Mutations of a minibinder against a bacterial fructose phosphotransferase

The starting design was a 94-residue minibinder that laid its second and third helices against a helix and nearby loops of the target, a bacterial protein-N(pi)-phosphohistidine--D-fructose phosphotransferase. All structures and outcomes described here are computed predictions, plausible but untested by experiment.

Target sequence: MNIVAVTACPTGIAHTYMAAERLEKAARRLGHTIKVETQGAMGIENELSADDIAHADVVILAAGIAVRNRDRFEGMRIVEVPVQDAIKDPERVVAGLGT

Starting design: GSSRFHISAFGEAALERLARRYPLLRDVLERFRRSVERYIERNGGISPAVRRRVRRRARRMARELAEHFQRQGIDVSPDDMLAMVAIFLGIDVF

A model of the two together, with the target as the first chain:
């Protein structure tokens, strides 16, 4: 399936990047496409385009804070997890998107 | 080529040791380096203000990484990690 994700961390940069790297590798290993936007102290990076969102089957929000521009995902299937879960067990997060 | 990264012998040895124990480290630092490059471009190049903001971000990055490794039982200080981050970013940025 086509996955879009946002990782966001209230105090940091490293955990946002760790979560992004881990989700990308897990989704690809499980045969999905994925694009991850990061929202941290460096600002919004790898921002999801309107086309990315329009083609997505599911949104993963891996955040310790409110996600900026969340209204872009209105009406979509959203799966929310703590950022630490995306770092510790990304395969469970991706596999948990289910059927 | 022009993307070739130059690391001092001191920082390179420390980075290599950590990267063997935690393979994610190099990927995370590479993502940070690309982010800093884009930040510099967006702000019209390196100025005193841009350099200060990059240094502040590098210190935050270093604290987070040091805390992460310390929870794993690895004895690395925020200052040690900052030296590695600074070397990874390059002298001209820092």
């Amino acid at each position: 399936m086509n996955i879009v994700a946002v990782t966001a961390c209230p105090t940091g940069i490293a955990h946002t990047y760790m979560a992004a790297e881990r989700l990308e590798k897990a989704a690809r290993r499980l045969g999905h496409t994925i694009k991850v936007e990061t929202q941290g102290a460096m600002g919004i990076e790898n921002e999801l385009s309107a086309d990315d969102i329009a083609h997505a089957d599911v949104v993963i929000l891996a955040a310790g804070i409110a996600v900026r521009n969340r209204d872009r995902f209105e009406g979509m299937r959203i799966v929310e997890v703590p950022v630490q879960d995306a770092i510790k067990d990304p395969e469970r997060v991706v596999a948990g998107l289910g059927t | 080529g022009s993307s070739r990264f130059h690391i001092s012998a001191f920082g390179e040895a420390a980075l290599e040791r950590l990267a063997r124990r935690y393979p994610l480290l190099r990927d995370v630092l590479e993502r940070f380096r690309r982010s800093v490059e884009r930040y510099i471009e967006r702000n019209g190049g390196i100025s005193p203000a841009v350099r200060r903001r990059v240094r502040r971000r590098a210190r935050r990055m270093a604290r987070e990484l040091a805390e992460h490794f310390q929870r794993q039982g690895i004895d690395v200080s925020p200052d040690d990690m900052l030296a590695m981050v600074a070397i990874f970013l390059g002298i001209d940025v820092f």

Binder helix 2 covered target I13, Y17, M18 and M42 with nonpolar side chains and reached the target's E21, E24 and E45 with arginines. Helix 3 lay across target G12, I13 and A14, at the beginning of the target helix. All mutations were in the binder, and each mutant was made from and compared with the working design, the best one up to that point.

The mutant R60K+E64P+H68R was a far poorer predicted binder and had no reliable pose. These helix 3 positions had touched target I13 and A41, the G12 to A14 stretch, and M18, respectively. Proline cannot reproduce the hydrogen bonds from binder E64 to the target backbone and may have distorted the helix, although the mutations were not separated.

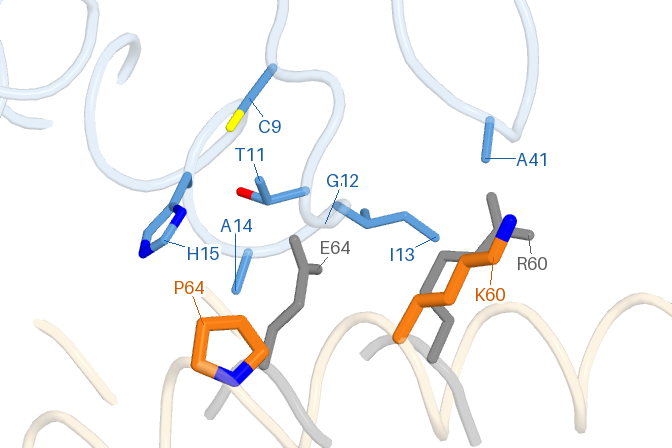
E64P and R60K near target G12, I13, A14 and A41, with old side chains in gray, new ones in orange and target residues in blue. The close-ups each come from a single predicted structure, whose polar contacts are dashed; the text follows the consensus of the predictions, so the two can differ.

D27E+R31D+R71A was predicted to diminish binding greatly, leaving the placement uncertain. Binder R31 had formed salt bridges with target E21 and E24, so an aspartate there would probably be repelled. D27E kept a negative charge near target E21, while R71A removed only a glancing contact with target H15.

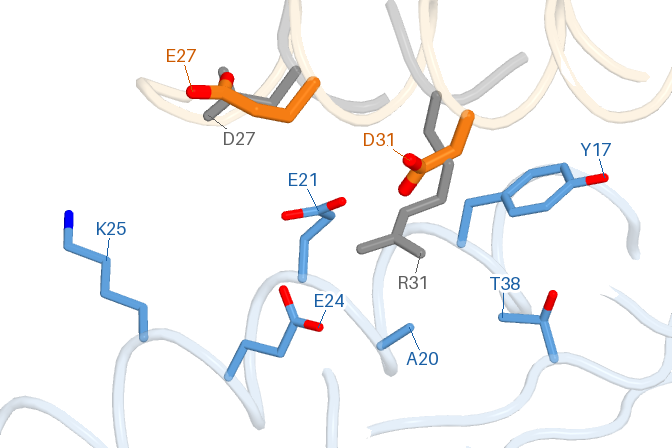
R31D and D27E beside target Y17, E21, E24 and K25.

With R31W+F32M+S35N, the design was expected to be a much weaker binder, and no dependable complex emerged. All three original helix 2 residues had met target Y17: R31 and F32 by packing, S35 by a hydrogen bond. Reshaping that surface while removing the arginine's charge may have been too disruptive.

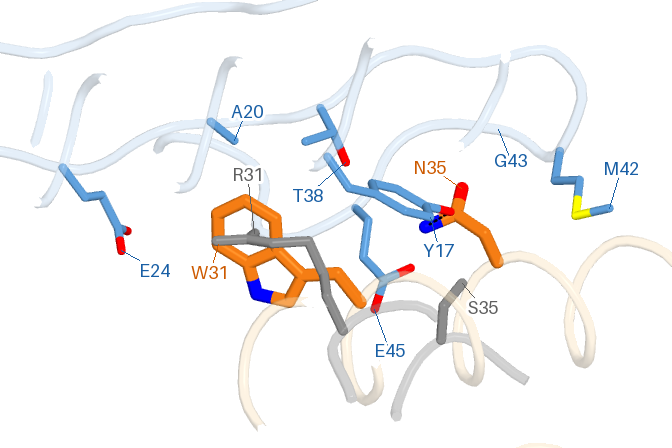
R31W and S35N beside target Y17, E24, M42 and E45.

Y22W+S35F+L65M also gave a far poorer predicted binder with no settled position. Binder Y22, in a loop, had made no lasting target contact, whereas L65 had rested on target A14. S35 had hydrogen-bonded to target Y17 and E45, a role that bulky, nonpolar phenylalanine could not fill, though its share of the loss was unknown.

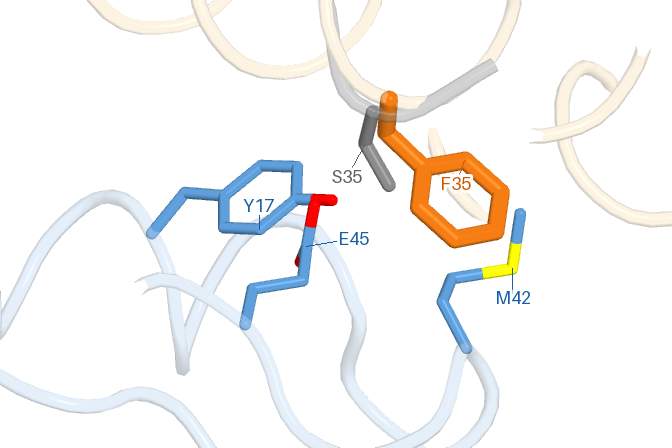
S35F next to target Y17, M42 and E45.

E64R alone was predicted to diminish binding sharply, and the pose became unreliable. Binder E64 had packed against target G12, I13 and A14 and hydrogen-bonded to the backbone of the latter two. The beginning of a helix exposes backbone NH groups and carries a partial positive charge, which probably suited a carboxylate and opposed an arginine.

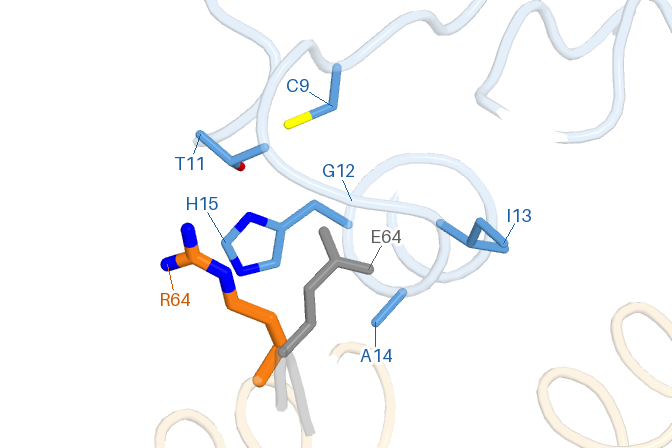
E64R at target G12, I13, A14 and H15.

The single mutant L65E was expected to be a much weaker binder and could not be placed with confidence. Binder L65, on helix 3, had covered the methyl group of target A14. This small nonpolar surface presumably offered nothing to offset the cost of burying a charge.

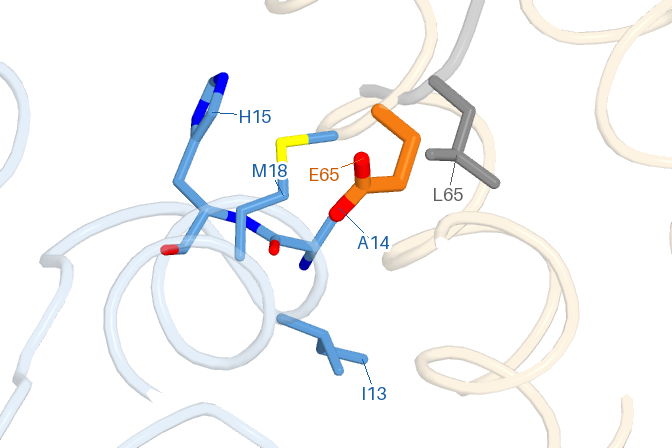
L65E near target A14 and M18, with the mutant overlaid on the working design's pose.

R38N made a poorer predicted binder. On helix 2, the salt bridge from R38 to target E45 became a hydrogen bond from the shorter, neutral asparagine, and binder R57 lost its hydrogen bond to the target A41 backbone. Binder S35 gained packing on target E45, and binder Y39 and R42 reached target M42, but these additions apparently did not compensate.

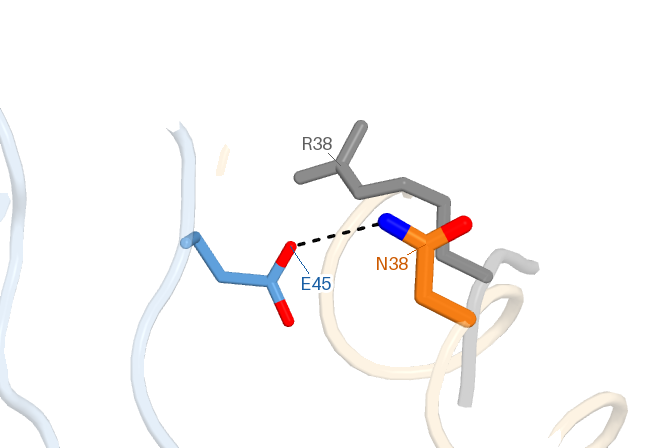
R38N opposite target E45.

R60Q was predicted to boost binding, and this mutant became the working design. The helix 3 arginine had packed on target I13 and A41, which the glutamine only grazed, so the contacts did not explain the gain. One possibility was that a neutral side chain sat more easily near the positive end of the target helix.

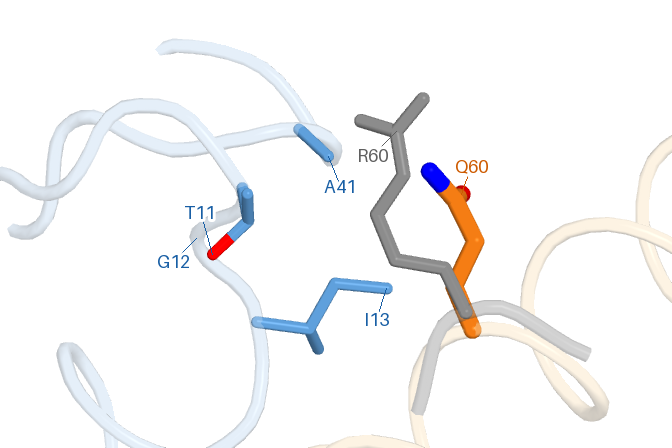
R60Q near target T11, G12, I13 and A41.

A14L+D27P+R57I was expected to be a weaker binder than the new working design. Binder position 14, on helix 1, stayed out of the interface. P27 still touched target E21 but lacked the aspartate's salt bridge to target K25. I57 kept the packing on target I13 and M42 while losing A41 and its backbone hydrogen bond. Binder R31 and S35 gained some packing, but S35 no longer hydrogen-bonded to target E45. The lost polar contacts may have accounted for the decline.

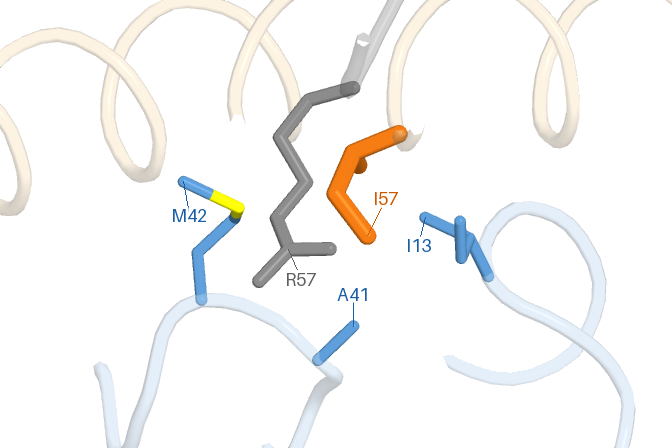
R57I beside target I13, A41 and M42.

S2P+L24W+D27P was a better predicted binder and was carried forward as the working design. The loop residue at binder position 2 had no regular target contact. On helix 2, W24 lay against target M18 and R22, as leucine had, but no longer touched E21; its broad ring plausibly suited those long side chains. P27 removed a like charge beside target E21 at the cost of the K25 salt bridge. Since D27P had also appeared in a poorer mutant, its own effect remained unclear.

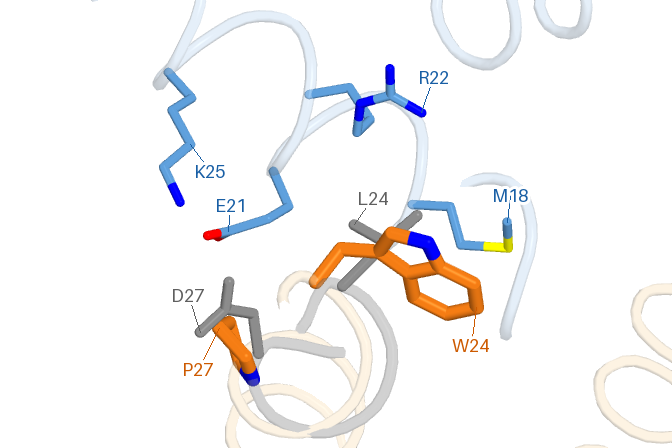
L24W and D27P against target M18, E21, R22 and K25.

Y39R+M61F+V93L was predicted to diminish binding. Binder R39 only brushed target M42, F61 packed on target I13 and A14 as methionine had, and position 93 stayed away from the target. Binder S35 lost its hydrogen bond to target Y17, a possible cause that could not be traced to one mutation.

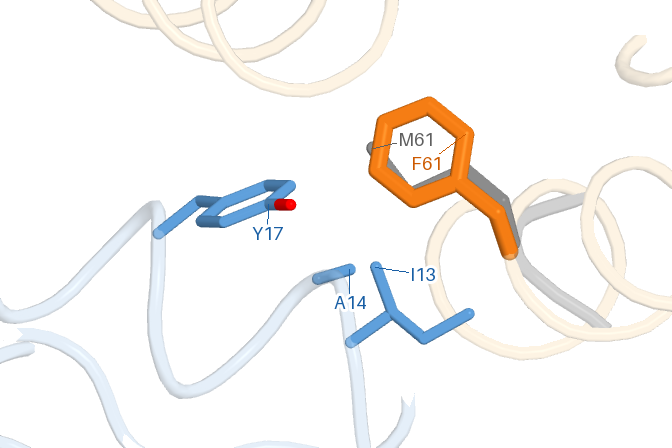
M61F near target I13, A14 and Y17.

For P27D+S35G+S47L, the result was a far poorer predicted binder. Binder D27 returned a negative charge to the neighborhood of target E21, and binder R31 lost its salt bridge to that residue. G35 gave up the hydrogen bonds to target Y17 and E45, and glycine may also have loosened helix 2. The loop position 47 made no persistent contact.

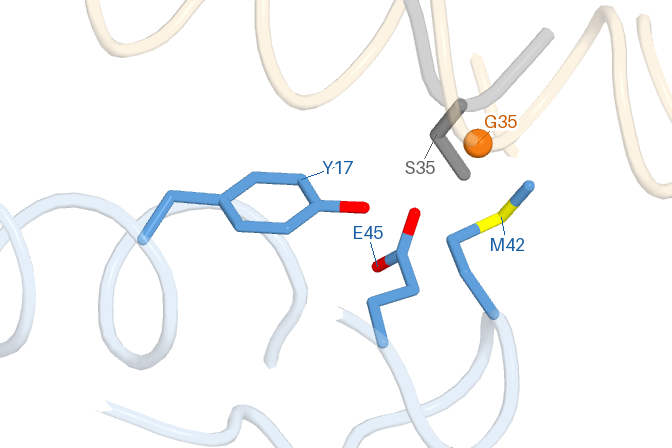
S35G facing target Y17, M42 and E45.

V28I+R31I+E64L was expected to be a much weaker binder, with no trustworthy pose. V28I slightly enlarged a side chain that had packed on target Y17 and M18. The other mutations put hydrocarbon in place of the salt bridges to target E21 and E24 and the hydrogen bonds to the target backbone, which by now included H15. Those polar groups were probably left without partners.

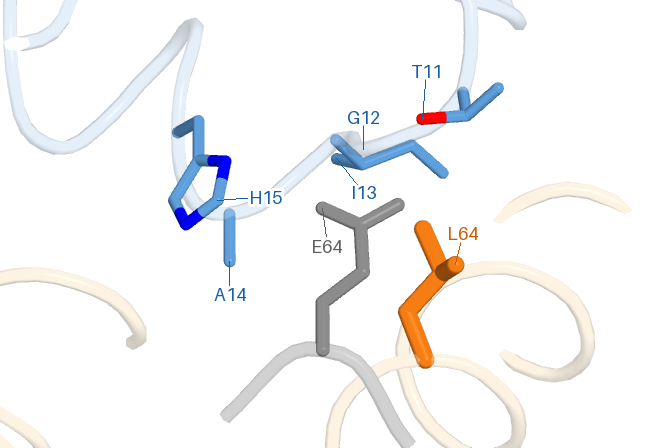
E64L at target G12, I13, A14 and H15.

R31L+R53M+M61W was predicted to diminish binding severely and likewise left the complex undefined. Binder R53 had not been in steady contact with the target. Leucine at 31 could not pair with target E21 and E24, and tryptophan at 61 may have crowded target I13 and A14; either could have contributed.

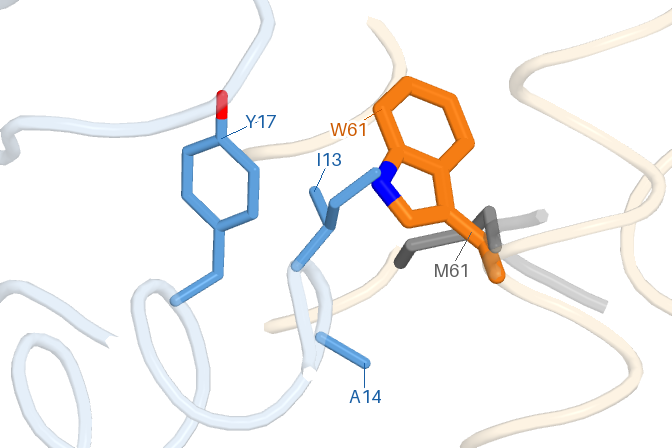
M61W near target I13, A14 and Y17.

M61F by itself was a comparable predicted binder, and the working design was retained. The ring kept the packing on target I13 and A14 and also reached Y17, while binder E64 lost its hydrogen bond to the target H15 backbone, changes that may have offset each other. The earlier decline with Y39R+M61F+V93L therefore probably required at least one of the other mutations.

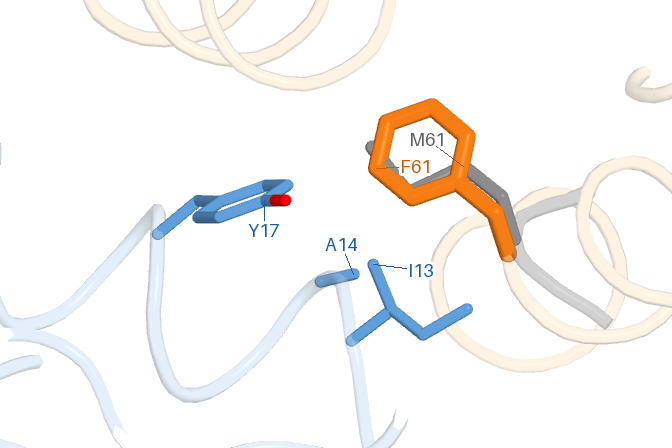
M61F alone against target I13, A14 and Y17.

L65N was expected to be a far weaker binder and yielded no credible pose. Asparagine is neutral but polar, and less suited to a helix than leucine. Together with L65E, the result suggested that the problem went beyond charge and that target A14 needed nonpolar cover.

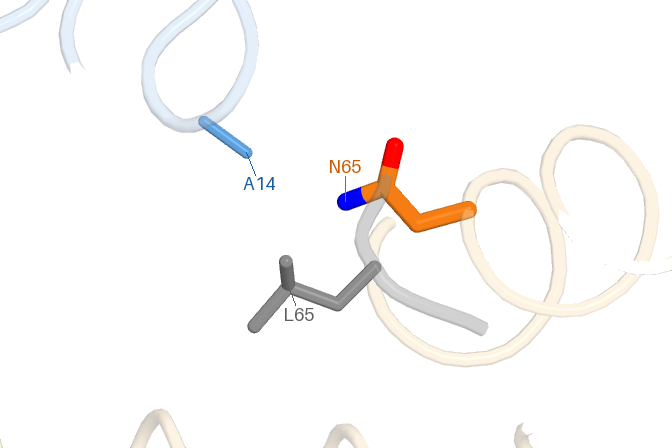
L65N near target A14, with the mutant overlaid on the working design's pose.

The best design overall carried S2P+L24W+D27P+R60Q. It was a far better predicted binder than the starting design and had a confidently modelled interface, in which binder Q60 packed on target I13 and hydrogen-bonded to the T11 backbone.

Final design: GPSRFHISAFGEAALERLARRYPWLRPVLERFRRSVERYIERNGGISPAVRRRVRRRARQMARELAEHFQRQGIDVSPDDMLAMVAIFLGIDVF

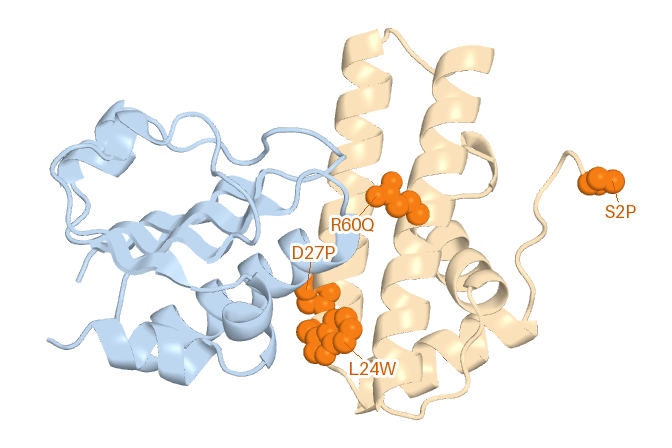
The final complex, with the target in pale blue, the binder in pale orange and side chains that differ from the start as orange spheres.

For this target, the predictions most clearly favored two neighboring residues on binder helix 3: glutamate at 64, to accept hydrogen bonds from the backbone of target I13 to H15, and nonpolar leucine at 65, to cover target A14. Arginine at 64, or glutamate or asparagine at 65, was enough for a large predicted loss. Neutral glutamine was preferred to arginine at binder position 60, and position 61 accepted methionine or phenylalanine.

On helix 2, the predictions favored positive charge facing the target's glutamates, with binder R38 at E45 and R31 at E21 and E24, and a small hydrogen-bonding serine at 35 between target Y17 and E45. Every mutant that replaced R31 or S35 was a much poorer predicted binder, though each also carried other mutations. Binder V28 and F32 supplied nonpolar cover for target I13, Y17, M18 and M42, and W24 and P27 were favored as part of a combination. The changes to avoid, by these predictions, were stripping polar partners from the target's glutamates or exposed backbone and setting a polar side chain against target A14.